Nanobody variants against a Mucorales maltose/galactoside acetyltransferase domain-containing protein

Target sequence, possibly one domain of the protein: MPTEKEKMLSGETYIPWDEELTADRDRAEVLQNELNEAKTREAQKKAAQRLFGHFGKNSHLRPNFRCDYGYNIFIGDDVDINYDCTFLDVGKVTIGDRTLFGPGVHIYSVNHPLDPEERRKAPVEYGKNVSIGHDVWIGGRVTICPGVSIGNGVTVGAGSLVTKDVPDNVLVVGSPAKIVKSFNKKE

Starting nanobody, numbered sequentially rather than by an antibody scheme: QVQLVESGGGLVQAGGSLRLSCAASGFTVSSYAMAWFRRAPGKEREFVAAIDWFGGYTYYTDSVKGRFTISRDHAKNTVSLQMNSLRPEDTAVYYCARSRSGSHLIEEEEYAYWGQGTRVTVSA

Modelled complex:
């Protein structure tokens, strides 16, 4: 029988109070506190490498970063994550090279059934992966919903709520976010 | 019950190659970070290589980069370490380990399960 961690990692419904998963979240809390308290770029890099599934070259974060597990977050090279970002990583969160985050960005890769009767009958949750391409700029206080793919070269206006996939090389703004401009595309 | 069993060690001349294998049971290798550590005579056990749970990233200590390759076979539930261009300083007992979590940690106290080790001897 698959463990609850195996279910979570495969995107199946799973029981979050599982003993192994609880220990994983406790570990992640310790490591993100170390990350947020780091006083040098080298100390931050070491803490990030321990916390995340991948932490690319020359990437950095400002405090206070928060996440569920850490190991489901894969951060490319030259990524800059500003103050107070929260990436809930029940699903996989992948971030391409040279992508920039404004302060207070929230990525949610976790879901519950929308129907309250379903939630009442079974205390389950499941992950839906979020992917963000390279050379993206996510403005401050943006929220990215579960299962969203944001393409390369995208700009997301501050305060936007991204509920659907965003194609390459566009500017999206609003709640819900809508495309308001396309940039020159090079195939 | 979680078990890790290494194989493939032996005696080899400098410049030669060996492939170590780690057979895992009681868990799926693609759900945890997996690593190889080694202990040379008279030294502490040290990190050699790791592969993340997703399999997109691999990590190596500086002295083995470009010579060693960690990989896994999901169908066989094994993790392997291909060791090329071996040097006398690679002589050690090599251990397969599974992380407590999905992260690629270099500290051995972050690893929950260990194999018994396989000896590699590289002669000049």
């Amino acid at each position: 029988m698959p463990t609850e961690k195996e279910k979570m990692l495969s995107g199946e419904t799973y029981i979050p109070w599982d003993e192994e998963l609880t220990a994983d979240r406790d570990r992640a809390e310790v490591l993100q506190n170390e990350l947020n308290e780091a006083k040098t770029r080298e100390a931050q890099k070491k803490a990030a490498q321990r916390l995340f599934g991948h932490f690319g070259k020359n990437s950095h974060l400002r405090p206070n970063f928060r996440c569920d597990y850490g190991y489901n977050i894969f951060i490319g090279d030259d990524v800059d994550i500003n103050y107070d970002c929260t990436f809930l990583d029940v699903g996989k969160v992948t971030i391409g090279d040279r992508t920039l985050f404004g302060p207070g960005v929230h990525i949610y890769s976790v879901n519950h059934p929308l129907d309250p009767e379903e939630r009442r009958k079974a205390p389950v949750e499941y992950g839906k992966n979020v992917s963000i391409g390279h050379d993206v700029w996510i403005g401050g206080r943006v929220t990215i919903c579960p299962g969203v793919s944001i393409g390369n070269g995208v700009t997301v206006g501050a305060g936007s709520l991204v509920t659907k996939d965003v194609p390459d090389n566009v500017l999206v703004v609003g709640s819900p976010a809508k495309i308001v401009k396309s940039f020159n595309k090079k195939e | 019950q979680v078990q890790l069993v290494e194989s493939g060690g032996g005696l080899v001349q400098a410049g030669g190659s060996l492939r170590l294998s780690c057979a895992a049971s009681g868990f799926t290798v693609s759900s945890y970070a997996m690593a190889w550590f080694r202990r040379a005579p008279g030294k502490e056990r040290e990190f050699v290589a790791a592969i993340d749970w997703f399999g997109g990233y691999t990590y190596y200590t500086d002295s083995v980069k470009g010579r060693f390759t960690i990989s896994r076979d999901h169908a066989k539930n094994t993790v392997s370490l291909q060791m090329n261009s071996l040097r006398p300083e690679d002589t050690a007992v090599y251990y397969c380990a599974r992380s407590r979590s999905g992260s690629h940690l270099i500290e051995e106290e972050e690893y929950a399960y260990w194999g018994q080790g396989t000896r590699v001897t590289v002669s000049a």

All structures and outcomes here are computed predictions, untested by experiment.

Step 1. Problem: Is the nanobody a worse binder after Tyr32→Asp in CDR1 and Ser103→Arg in CDR3? Solution: Yes, it is predicted to bind worse. Tyr32 rests against target Lys5, and Ser103 hydrogen-bonds to the backbone of target Arg50 and Leu51. The variant cannot be placed reliably, and neither replacement can be blamed alone. The starting design remains the current lead.

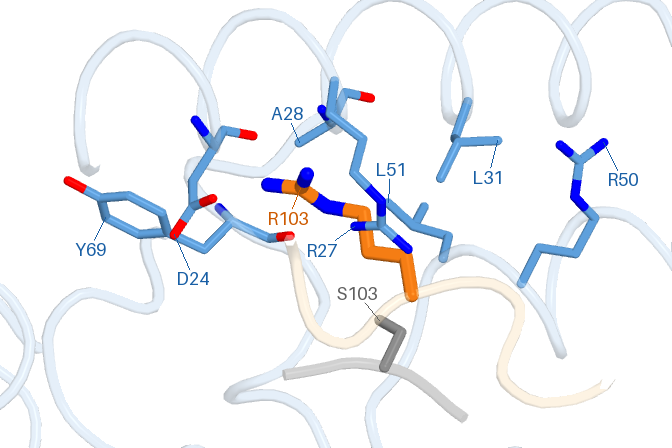
Ser103→Arg overlaid on the earlier pose near target Arg27, Arg50 and Leu51, with the old side chain gray, the new one orange and target residues blue. Throughout, dashed lines are the polar contacts of just the one model drawn; the description keeps to bonds found in a majority of the models.

Step 2. Problem: With Gly102→Gln and Glu107→Pro in CDR3, is binding stronger or weaker than in the current lead? Solution: Weaker, by prediction. Gly102 only grazes target Tyr71, and Glu107 has no lasting contact. The new pose is uncertain, but losing a flexible glycine or adding a rigid proline could distort the loop.

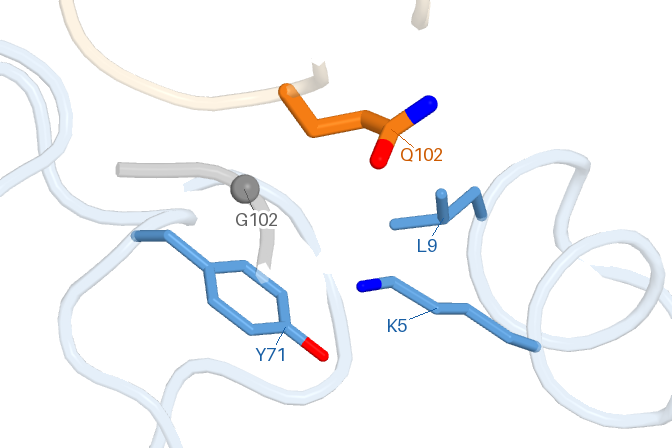
Gly102→Gln with target Lys5, Leu9 and Tyr71.

Step 3. Problem: Are Ser31→Pro in CDR1 and Ser103→Asp likely to hurt the interaction? Solution: Yes, they are predicted to hurt it. Ser31 brushes target Glu6 and Leu9. No dependable pose emerges, although aspartate could not stand in for the Ser103 hydroxyl as a hydrogen-bond donor to the target backbone.

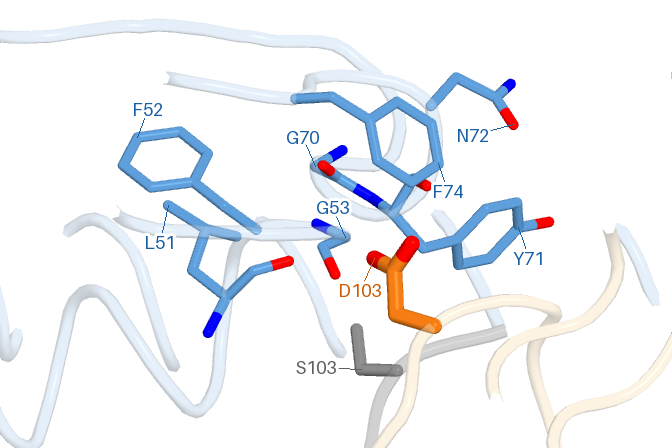
Ser103→Asp overlaid on the earlier pose near target Leu51, Phe52 and Tyr71.

Step 4. Problem: How is binding affected by Ser101→Leu in CDR3? Solution: Negatively, as modelled. Serine touches and hydrogen-bonds to target Arg27. Leucine's side chain cannot form that bond, but its placement is uncertain, so the cause stays open.

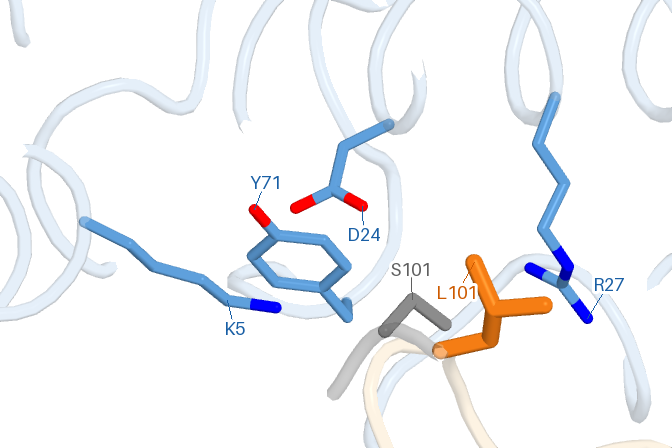
Ser101→Leu with target Asp24, Arg27 and Tyr71.

Step 5. Problem: Suppose Tyr57→Val is introduced into CDR2. What happens to binding? Solution: It is expected to weaken. Tyr57 lies against target His54 and Phe74. The variant has no reliable pose, but valine is probably too short to cover both rings.

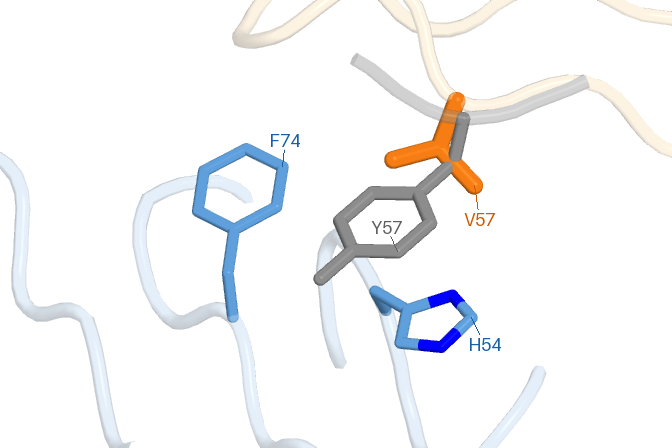
Tyr57→Val overlaid on the earlier pose near target His54 and Phe74.

Step 6. Problem: Does Gly102→Thr weaken binding? Solution: Yes, it is predicted to. Glycine's faint contact with target Tyr71 explains little, and threonine's contacts are unresolved. Together with step 2, this suggests that the position needs glycine's small size or backbone freedom.

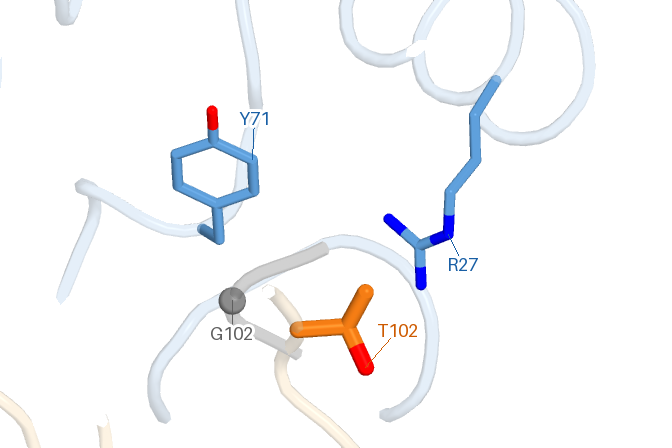
Gly102→Thr with target Arg27 and Tyr71.

Step 7. Problem: After Ser31→Asp, is the nanobody a worse binder than the current lead? Solution: Yes, its computed binding is worse. Ser31 sits at the edge of contact with target Glu6 and Leu9. Aspartate might repel Glu6, though there is no trustworthy pose to confirm this.

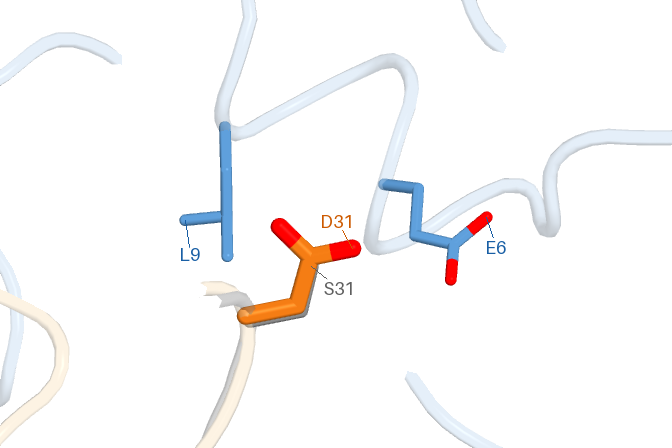
Ser31→Asp overlaid on the earlier pose near target Glu6 and Leu9.

Step 8. Problem: Is the variant with Tyr57→Asn and Ser101→Tyr a stronger or weaker binder? Solution: Weaker, as modelled. It gives up the ring lying against target His54 and Phe74 and the serine bonded to target Arg27. Its own contacts are uncertain, but step 5 makes the loss of Tyr57 a plausible contributor.

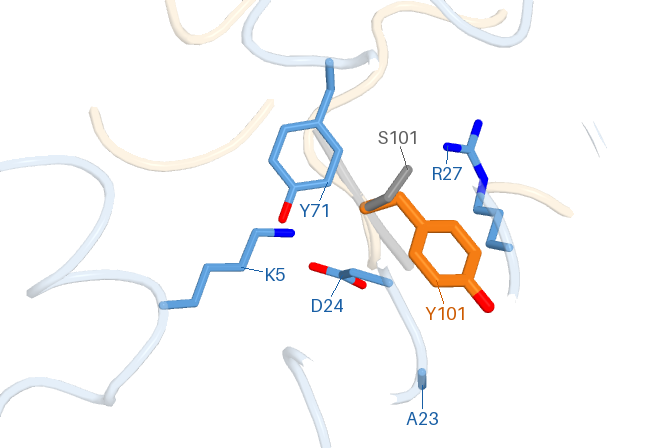
Ser101→Tyr with target Asp24, Arg27 and Tyr71.

Step 9. Problem: Are Ser101→Leu and His104→Val, both in CDR3, likely to hurt the interaction? Solution: No, it is predicted to stay about the same. Leu101 loses serine's hydrogen bond but nestles against target Asp24, Arg27 and Tyr71. Val104, like histidine, skims target Gln49. Comparison with step 4 suggests that valine offsets leucine's cost, though its contacts do not show how. The starting design is still the current lead.

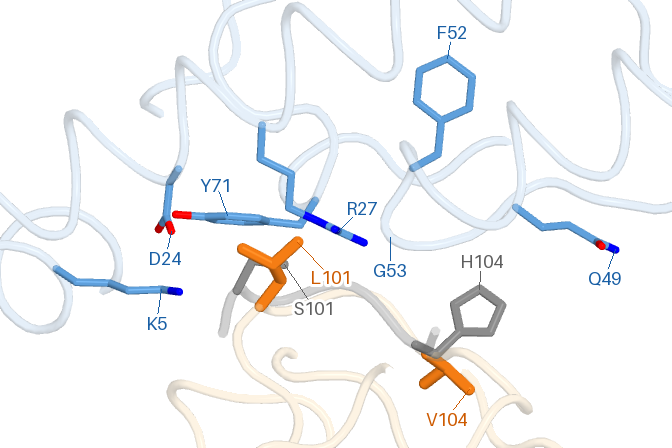
Ser101→Leu and His104→Val with target Asp24, Arg27, Gln49 and Tyr71.

Step 10. Problem: How is binding affected by Asp52→Thr in CDR2 together with Ser101→Asn? Solution: Positively, by prediction. Asp52 leans on target Phe74, whereas threonine only grazes it and Gly53. Asn101 loses the hydrogen bond to target Arg27, but touches Arg27 and Tyr71 and bonds through its backbone to Lys5. Binder Ser103 loses its bond to target Leu51. Removing a charge beside the nonpolar Phe74 may help, but the two effects cannot be separated. Both replacements enter the current lead.

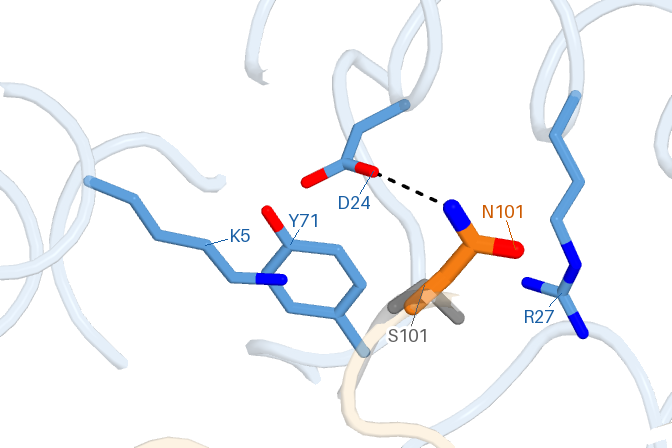
Ser101→Asn with target Lys5, Arg27 and Tyr71.

Step 11. Problem: Suppose Ser103→Trp is introduced. What happens to binding? Solution: It is expected to weaken. Ser103 now hydrogen-bonds to target Arg27 and the Arg50 backbone. The variant cannot be positioned with confidence, but tryptophan is probably too bulky for this polar site.

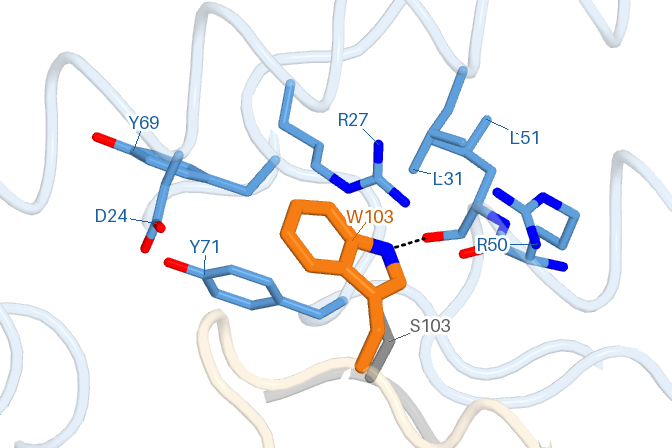
Ser103→Trp with target Arg27, Arg50 and Leu51.

Step 12. Problem: Do Asn101→Tyr and His104→Gly weaken binding? Solution: No, they are predicted to strengthen it greatly. Tyr101 lies against target Asp24, Arg27 and Tyr71, without the backbone bond to Lys5. His104 only brushes target Gln49 and Phe52, while Gly104 forms a backbone-to-backbone hydrogen bond with Gln49. Binder Ser103 gains contact with target Phe52, and binder Glu107 gains a salt bridge to target Arg50. Glycine may let the loop settle closer, though it is not tested alone. Both replacements are carried forward.

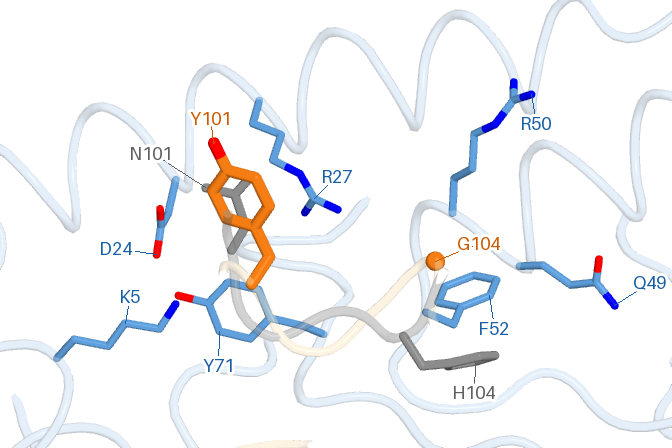
Asn101→Tyr and His104→Gly with target Asp24, Arg27, Gln49 and Tyr71.

Step 13. Problem: After Phe54→Asp in CDR2, is the nanobody a worse binder than the current lead? Solution: No, it is predicted to bind better. Phe54 touches target Phe74, Lys92 and Thr94. Aspartate keeps the Phe74 and Lys92 contacts and adds a salt bridge to the lysine, a likely source of the gain. Elsewhere, binder Thr28 hydrogen-bonds to target Glu6, and binder Tyr32 meets target Lys5 and bonds to Glu20. The Ser103 and Glu107 contacts gained in step 12 disappear. Asp54 is kept.

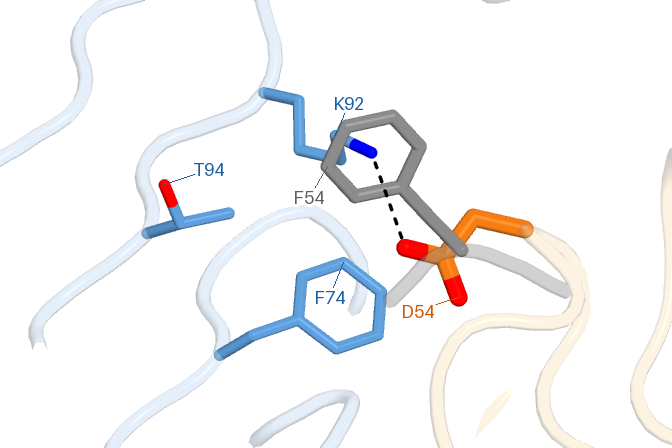
Phe54→Asp with target Phe74, Lys92 and Thr94.

Step 14. Problem: Does Trp53→Pro in CDR2 give a stronger or weaker binder? Solution: Weaker, as computed. Tryptophan spans target Leu9, Asn72, Phe74 and Lys92 and hydrogen-bonds to the Tyr71 backbone. Proline, small and lacking a donor, retains only Phe74, which probably explains the decline. Binder Arg100 gains a backbone bond to target Lys5, but Thr28 and Tyr32 lose their gains from step 13.

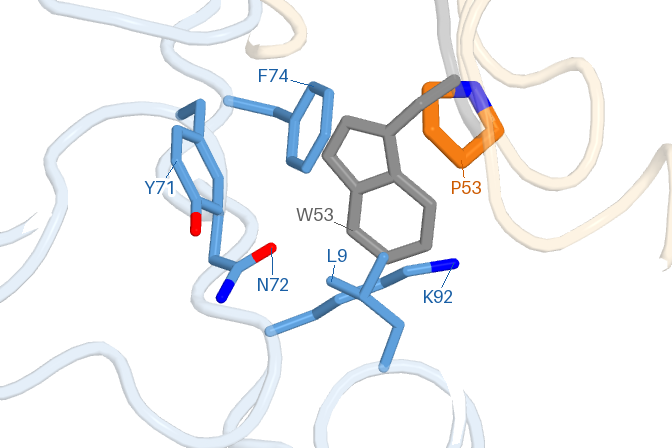
Trp53→Pro with target Leu9, Tyr71, Asn72, Phe74 and Lys92.

Step 15. Problem: Are Thr28→Ala in CDR1 and Tyr57→Asp likely to hurt the interaction? Solution: Yes, the predicted loss is large. Thr28 touches and hydrogen-bonds to target Glu6, while alanine offers only a backbone bond. Asp57 still meets target His54 but no longer Phe74. Binder Tyr101 picks up target Leu31, and binder Ser103 loses its bond to target Arg27. The result fits a need for a ring at position 57, though either replacement may contribute.

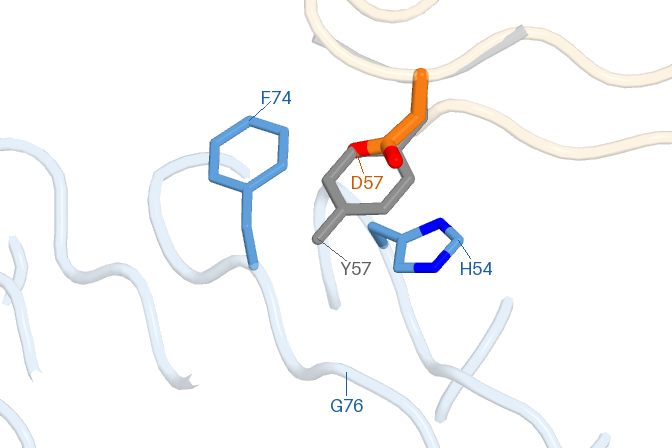
Tyr57→Asp with target His54 and Phe74.

Step 16. Problem: How is binding affected by Tyr101→Ser and Glu110→Asp in CDR3? Solution: Positively, as modelled. Ser101 keeps the current lead's backbone bond to target Lys5 and contact with Arg27, adding a hydrogen bond to Asp24 and contact with Tyr71. Glu110 forms a salt bridge with target Arg50, whereas Asp110 pairs with both Arg27 and Arg50, and binder Glu109 also bridges to Arg50. Binder Trp53 trades target Asn72 for Tyr71, and Gly104 loses its bond to target Gln49. Better charge pairing may contribute, but neither replacement is isolated. Both are kept.

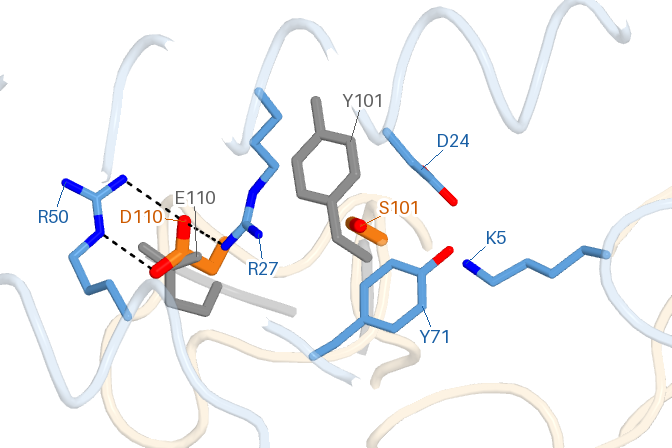
Tyr101→Ser and Glu110→Asp with target Lys5, Asp24, Arg27, Arg50 and Tyr71.

The best design of the series carries Asp52→Thr, Phe54→Asp, His104→Gly and Glu110→Asp, with position 101 back at serine. It is predicted to bind far better than the start, and its interface is modelled with confidence.

Final sequence: QVQLVESGGGLVQAGGSLRLSCAASGFTVSSYAMAWFRRAPGKEREFVAAITWDGGYTYYTDSVKGRFTISRDHAKNTVSLQMNSLRPEDTAVYYCARSRSGSGLIEEEDYAYWGQGTRVTVSA

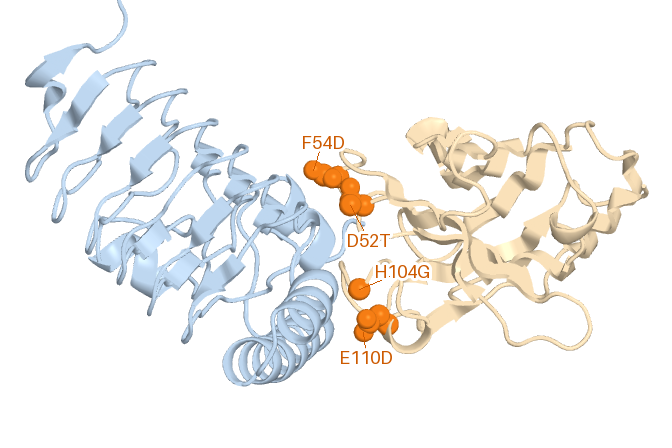
The final complex, with the target pale blue, the binder pale orange and side chains that differ from the start as orange spheres.

Against this target, the predictions favor aromatic side chains at binder positions 53 and 57. Trp53 covers target Leu9, Tyr71 and Phe74, while Tyr57 covers His54 and Phe74, with binder Tyr59 also engaging His54. They favor acidic side chains facing the target's positive charges: Asp54 at Lys92, Glu109 at Arg50, and Asp110 at Arg27 and Arg50.

In CDR3, they favor small residues at Gly102, Ser103 and Gly104, the last two bonding to the target backbone. Position 101 accepts several side chains, depending on the accompanying replacements. In CDR1, Thr28 and Tyr32 supply hydrogen bonds to target Glu6 and Glu20. The benefits of Thr52, Gly104 and Asp110 are less certain, since each appears only in a paired change. The predictions argue against shrinking Trp53 or Tyr57, enlarging Gly102 or Ser103, and placing an acid at position 31 beside target Glu6.